Designing a minibinder against UPF0435 protein OB1527

The target is the bacterial UPF0435 protein OB1527: MNLDQPSTENMKYILDTLAEELQIVNRSIMEVEDYNLDKYEDLKMMYEMVKTKGQLSALEKQAFIQELSSIRK

The starting binder, our first parent sequence: NASSAEKREVIEKLAKILDGVNPSDIDAARKKAAAEIEAIKKEFPDIPDSFLDRFRRIVDRAYDLKKKMDSQ

In silico complex, binder last:
């Protein structure tokens, strides 16, 4: 997947991947419509952090979820 | 502009900082993590401050959560 170009399609892929890695059951906070496309690089940074780290504790997952909530509209 | 290798190296260093979030002395560990992130800013000036500032907030959130759990 090439994520170099900001796009709604790429942003949805990032959010779906973050939801899976962070084990978000209620996906309502992961709706692409809730994020401005100008936040694309911020979301991509979080995606890169999570993918590179890999294993996340429950406490770490919650910290990432809180930060993701702060990026929402 | 940071290379792909620099970005990966920085993320690996940051991952180790997160792995430490379960210490016996939360306040000391938080201060150490903050100092480590500042050292990364100096070592890798091509990494955007915004990236490292966001990671710093994530670390702070993790330590806040740990402190709250321990107080219960």

All structures and effects on binding described here are computed predictions, not measurements.

1. Once I58L and K66N are introduced, the binder is predicted to become much weaker. Both sit in its third helix. L58 still meets target F64 but exchanges target E67 for A63, while N66 stays against target L59. Farther away, binder I11, A15 and F51 lose contact with target T52, K53 and M49, respectively, which suggests a disturbed fit across the interface. The parent sequence stays.

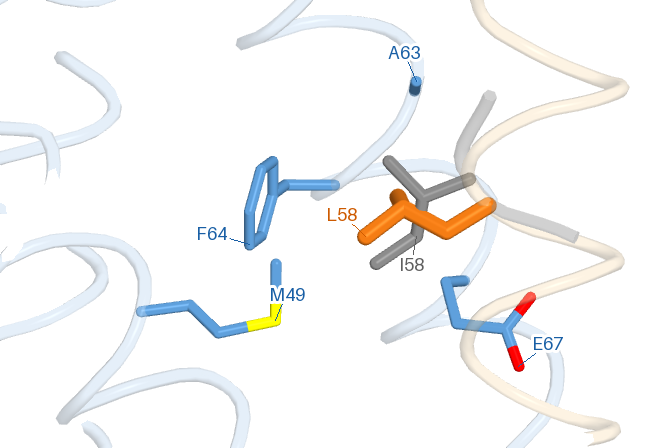
I58L beside target M49, A63, F64 and E67, with the old side chain gray, the new one orange and target residues blue. Here and below, any dashes link polar atoms that lie close in one sampled model; the text counts only contacts that most of the models share.

2. In predicted binding, the I11Y, F51M mutant is improved. In the binder's first helix, Y11 keeps the isoleucine's contacts with target E48 and T52 and also reaches M45 and M49. In the third helix, M51 retains target M45 but gives up M49, which binder L14 now touches. An aromatic ring suits flexible methionine side chains and may explain the gain, although neither mutation is tested alone. This mutant becomes the parent sequence.

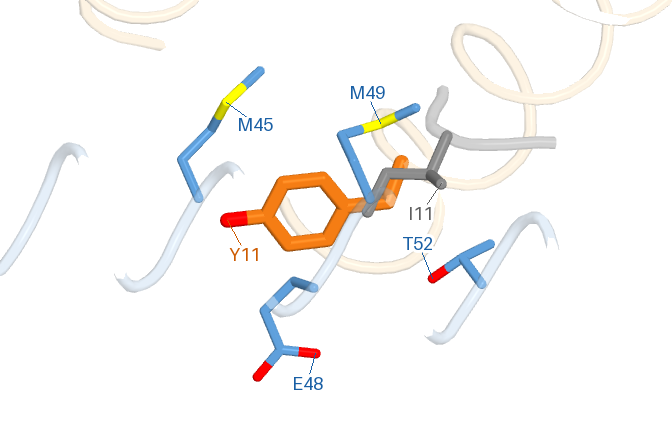
I11Y with target M45, E48, M49 and T52.

3. The pair E12Q and R61Q weakens predicted affinity. Binder R61 lies along target A63, Q66 and E67 and forms a salt bridge with E67. Glutamine keeps the A63 contact but replaces the bridge with hydrogen bonds, and binder L65 loses target A63. In the first helix, Q12 settles against target T52. Reduced coverage by the third helix may outweigh that addition. Neither mutation is kept.

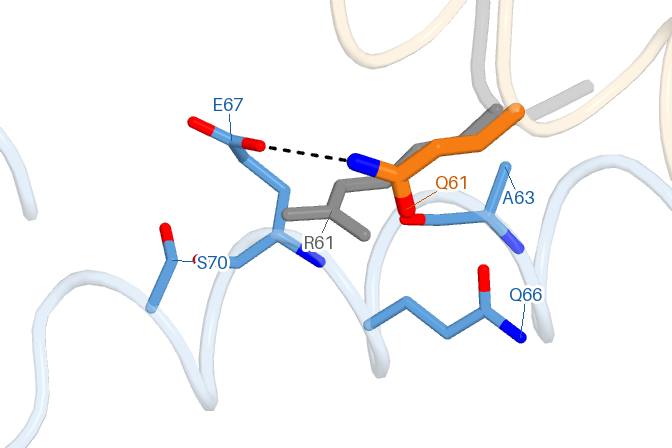
R61Q with target A63, Q66, E67 and S70.

4. With Y11R, L14H and F55A, modelled binding deteriorates sharply relative to the parent sequence. Binder R11 gains a salt bridge to target E48 but loses M45 and M49. Binder H14 remains against target M49, while A55 leaves M45 and scarcely reaches M49. All three mutations remove hydrophobic surface near the target's methionines, and the new charge pair apparently cannot compensate. The mutant is discarded.

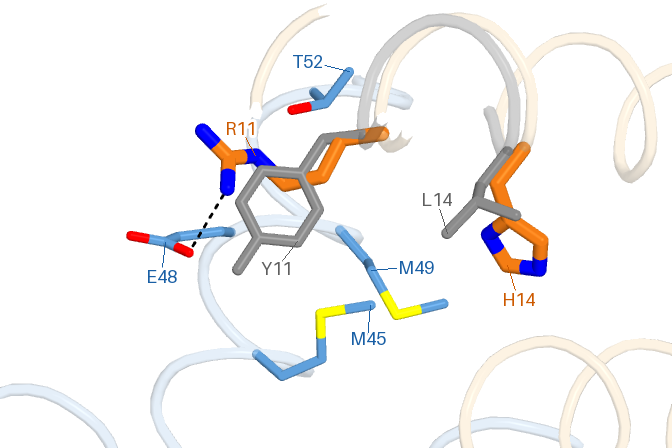
Y11R and L14H with target M45, E48, M49 and T52.

5. If the binder acquires E12D, L14Y and D19L, the complex is expected to be about as stable as before. Binder position 12 stays at the margin, and Y14 touches target M49 as leucine does. L19 gives up a salt bridge to target K53 but also removes a negative charge near target E60, so these effects may cancel. The parent sequence is unchanged.

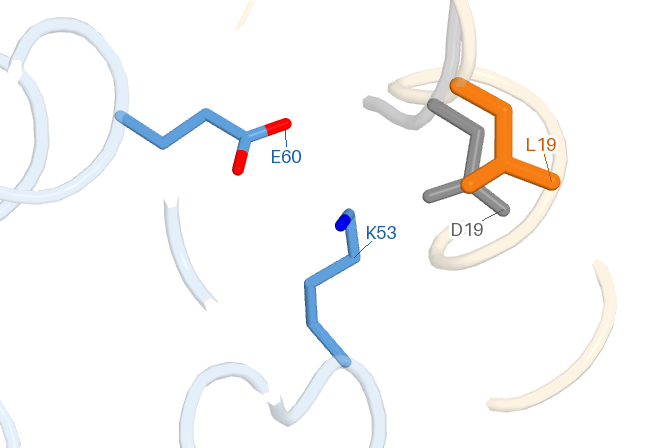
D19L with target K53 and E60.

6. Computed against the parent sequence, L14F, D53N and F55M together are positive for binding. Binder F14 puts a ring against target M49, whereas M55 loses target M45 and only grazes M49. Binder N53 has no steady contact. Meanwhile, binder A15 gains target T52, and binder R54 gains target M46 and M49. Moving aromatic bulk from position 55 to 14 may let the helices settle better. All three mutations are carried forward.

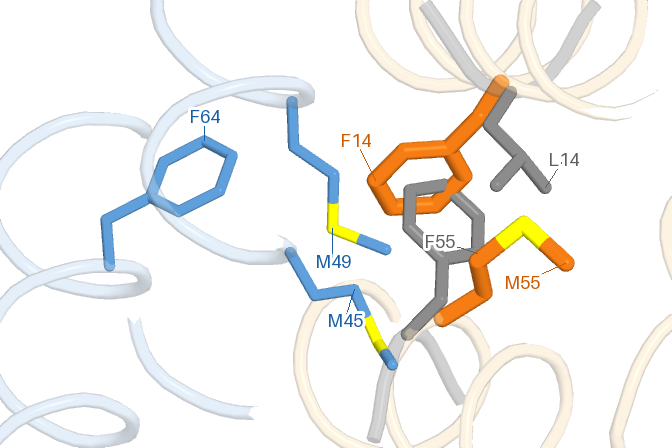
L14F and F55M with target M45, M49 and F64.

7. The pair R54M and K66A leaves predicted affinity about as it is. Binder M54 keeps the arginine's contacts with target M45, M46 and M49, but loses I71 and the salt bridges to D42 and E67. Binder A66 hardly reaches target L59. The charge at position 54 therefore seems dispensable when a nonpolar chain covers the methionines. Neither mutation is adopted.

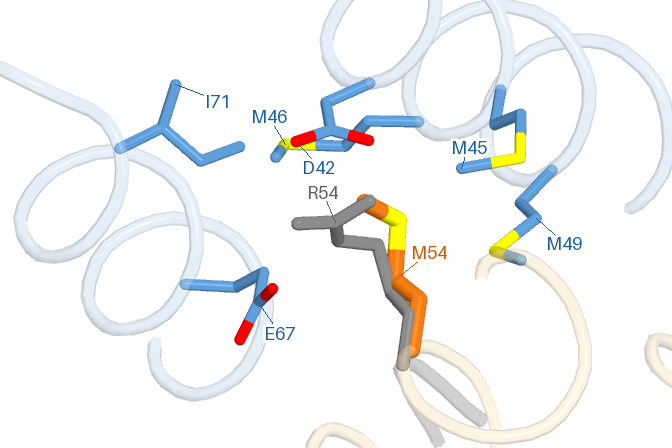
R54M with target D42, M45, M46, M49, E67 and I71.

8. Once R57H and I58N are introduced, predicted binding becomes far weaker. In the parent sequence, R57 forms a salt bridge with target E67, and I58 rests against target F64 and E67. The mutant cannot be placed reliably on the target, so its contacts are unknown. Plausibly, the mostly neutral histidine forfeits the bridge and polar asparagine makes a poor neighbour for the phenyl ring. The parent sequence stays.

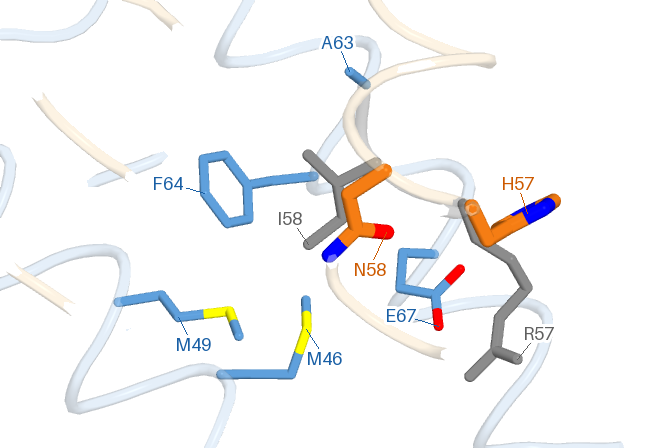
I58N and R57H laid onto the parent's pose, with target M46, M49, A63, F64 and E67.

9. In modelled binding, the A35E, R54L mutant is improved. Binder L54 touches target M45, M46, M49 and E67, giving up D42, I71 and the arginine's salt bridges. E35, in the binder's second helix, has no steady target contact. Binder R61 gains a hydrogen bond to target S70, and binder L65 reaches target Q66. Since the mutant carrying M54 shows no gain, leucine's shape may matter beyond its hydrophobicity, though the accompanying mutations prevent a clean comparison. Both mutations enter the parent sequence.

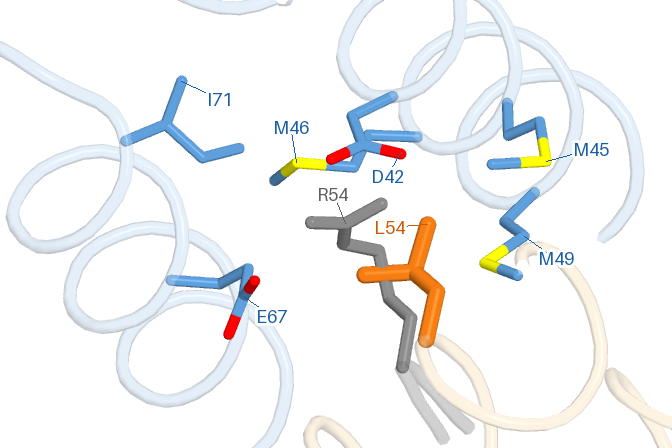
R54L with target D42, M45, M46, M49, E67 and I71.

10. The combination of L18W and I58F greatly weakens predicted affinity. Binder W18 keeps target K53 but trades F64 for E60. Binder F58 spreads over target M49, E60, A63 and F64, and neither it nor binder R57 now lies snugly against target E67. The rings may be too bulky for the space around target F64: touching more residues need not mean fitting better. Both are dropped.

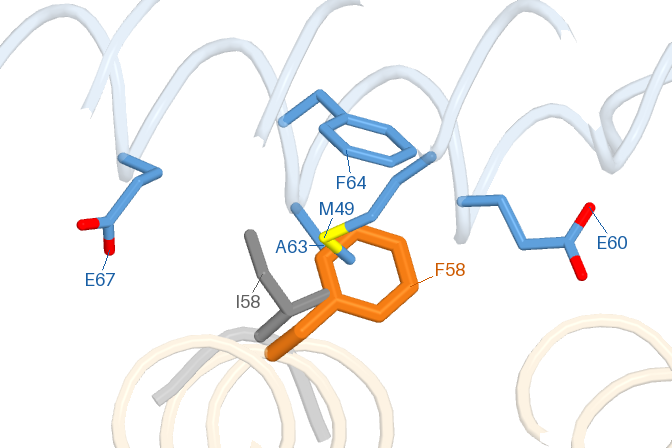
I58F with target M49, E60, A63, F64 and E67.

11. With Y11L and A15D, computed binding deteriorates relative to the parent sequence. Binder L11 retains target M49 and T52 but no longer reaches E48, while binder D15 adds a salt bridge to target K53. The smaller side chain at 11, or the cost of stripping water from the aspartate, may outweigh the bridge. The parent sequence is retained.

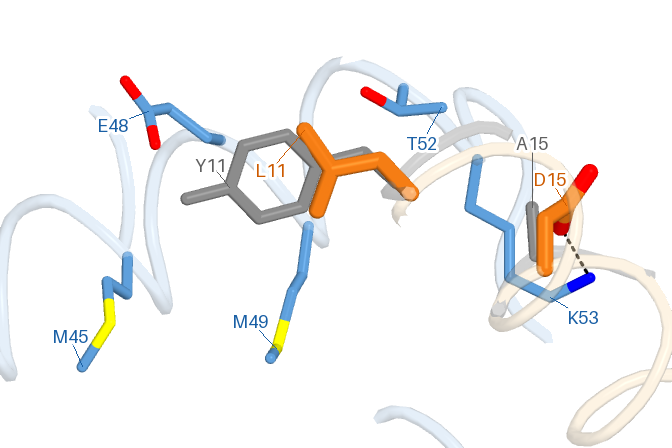
Y11L and A15D with target M45, E48, M49, T52 and K53.

12. If the binder acquires R57K, R61P and A62W, the complex is expected to be much less stable. Binder K57 touches target E67 without a salt bridge. Binder P61 only brushes target Q66, losing the arginine's links to A63, E67 and S70. Binder W62 gains target L59 and E60, but binder L65 loses target A63 and Q66. Proline lacks a backbone amide hydrogen and may also distort the third helix. None is kept.

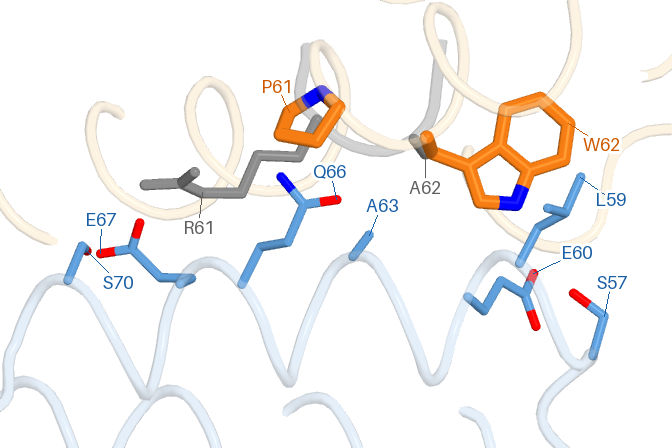
R61P and A62W with target S57, L59, E60, A63, Q66, E67 and S70.

13. Computed against the parent sequence, Y11R, L18Y and R61Q are strongly negative for binding. Binder R11 keeps the tyrosine's neighbours and adds a salt bridge to target E48 and a hydrogen bond to T52. Binder Y18 shifts from target K53 to E60. Binder Q61 hydrogen-bonds to target E67 but loses the salt bridge and the link to S70. With polar contacts both gained and lost, the size of the drop has no clear explanation. The mutant is set aside.

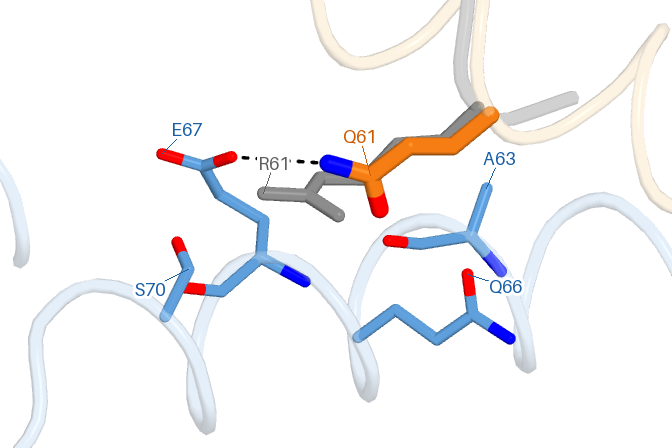
R61Q with target A63, Q66, E67 and S70.

14. Once E12K and V59A are introduced, the binder is predicted to be neither appreciably tighter nor weaker. Binder K12, like the glutamate it replaces, only skims target T52, and binder position 59 has no steady target contact with either side chain. Even a charge reversal seems to matter little at this margin. The parent sequence stays.

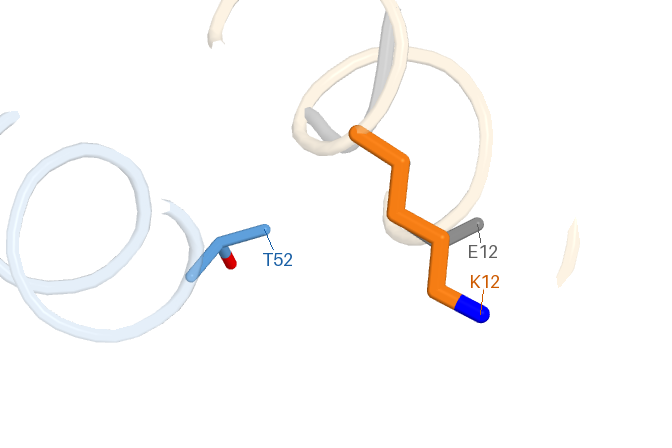
E12K with target T52.

15. In predicted binding, the R61P, L65S, K66R mutant is severely impaired. Binder P61 again loses the salt bridge to target E67 and the hydrogen bond to S70. Binder S65 gives up the leucine's contacts with target Q62, A63 and Q66, and binder R66 loses target L59. This end of the third helix largely disengages, probably through both lost side-chain contacts and backbone strain. None is carried forward.

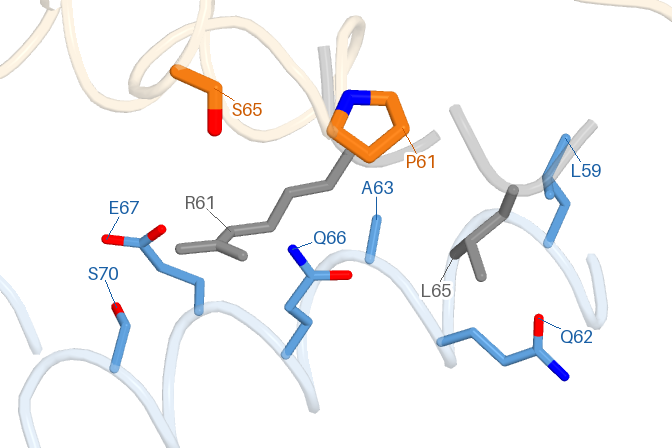
R61P and L65S with target L59, Q62, A63, Q66, E67 and S70.

16. Together, R57K, I58Q and L65A weaken predicted affinity. Here binder K57 keeps the salt bridge to target E67, and binder Q58 touches target F64 while hydrogen-bonding to the backbone of A63. Binder A65, however, scarcely reaches the target, and binder L18 and L54 lose target F64 and M46, respectively. The new hydrogen bond seems not to repay the lost nonpolar contact. The parent sequence is retained.

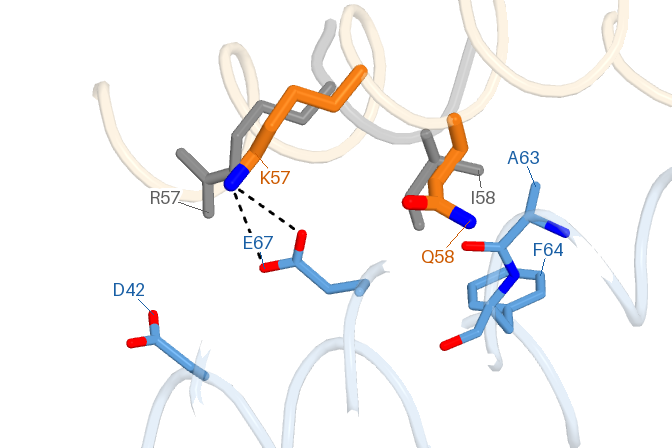
I58Q and R57K with target D42, A63, F64 and E67.

17. With L18V and R57G, modelled binding deteriorates relative to the parent sequence. The shorter binder V18 meets target K53 and E60 but not F64. Binder G57 has no side chain to pair with target E67, and binder R61 loses its hydrogen bond to target S70. Any of these losses could contribute, as could glycine's tendency to loosen a helix. Both mutations are dropped.

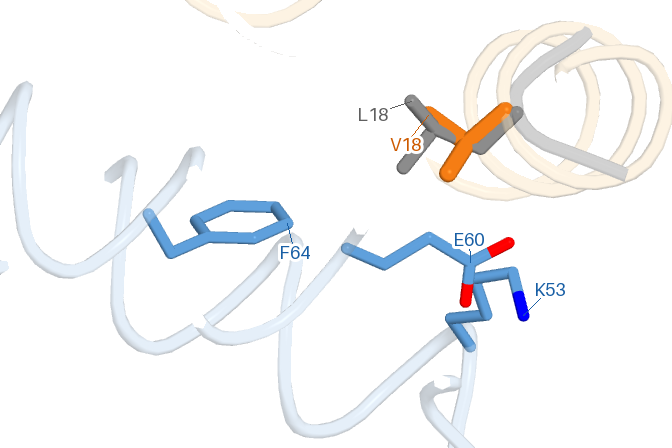
L18V with target K53, E60 and F64.

18. If the binder acquires E12K and R61N, the complex is expected to be about as stable as before. Binder K12 remains peripheral. Binder N61 loses target E67 and S70 but hydrogen-bonds to Q66 and the backbone of A63, while binder R57 gains a salt bridge to target D42. These replacements may compensate, so arginine does not appear essential at position 61. The parent sequence is unchanged.

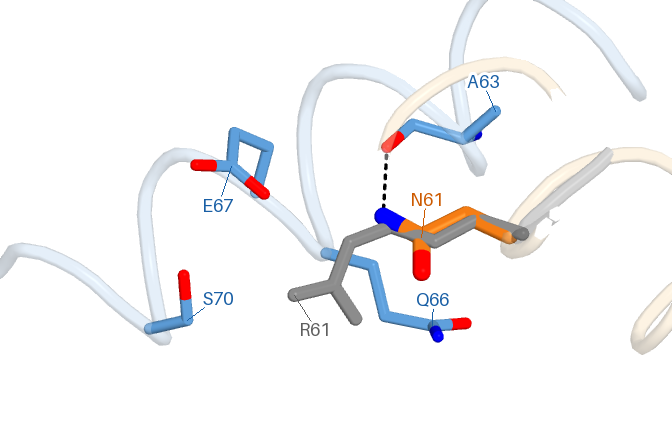
R61N with target A63, Q66, E67 and S70.

The best design overall is mutant 9: NASSAEKREVYEKFAKILDGVNPSDIDAARKKAAEEIEAIKKEFPDIPDSMLNLMRRIVDRAYDLKKKMDSQ

It carries I11Y, L14F, A35E, F51M, D53N, R54L and F55M. It is predicted to bind far better than the starting binder, and its interface is modelled with confidence.

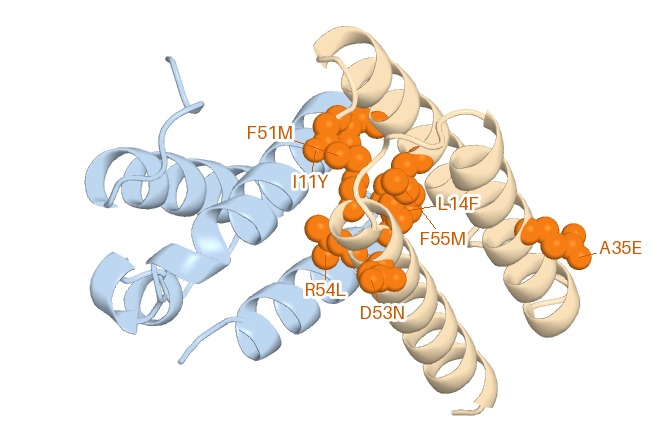
The final complex, with the target pale blue, the binder pale orange and side chains that differ from the start as orange spheres.

What does this target want from a binder? Every mutant combines changes, so preferences at single positions are inferences. The predictions favor hydrophobic cover for target M45, M46 and M49, supplied by the binder's first and third helices: aromatic Y11 and F14, flexible M51 and compact L54. Around target F64, they favor medium-sized aliphatic side chains, binder L18 and I58. Beside target K53, the best design keeps a small alanine at 15.

Along the third helix, the predictions favor R57 paired with target E67, a residue at 61 that makes well-placed polar contacts (arginine, with asparagine tolerated), and L65 against target Q62, A63 and Q66. Binder positions 12, 19 and 59 appear more permissive. The predictions disfavor proline or glutamine at 61, small residues at 65, large rings at 18 or 58, polar residues at 58, and giving up the ring at 11 in exchange for a salt bridge.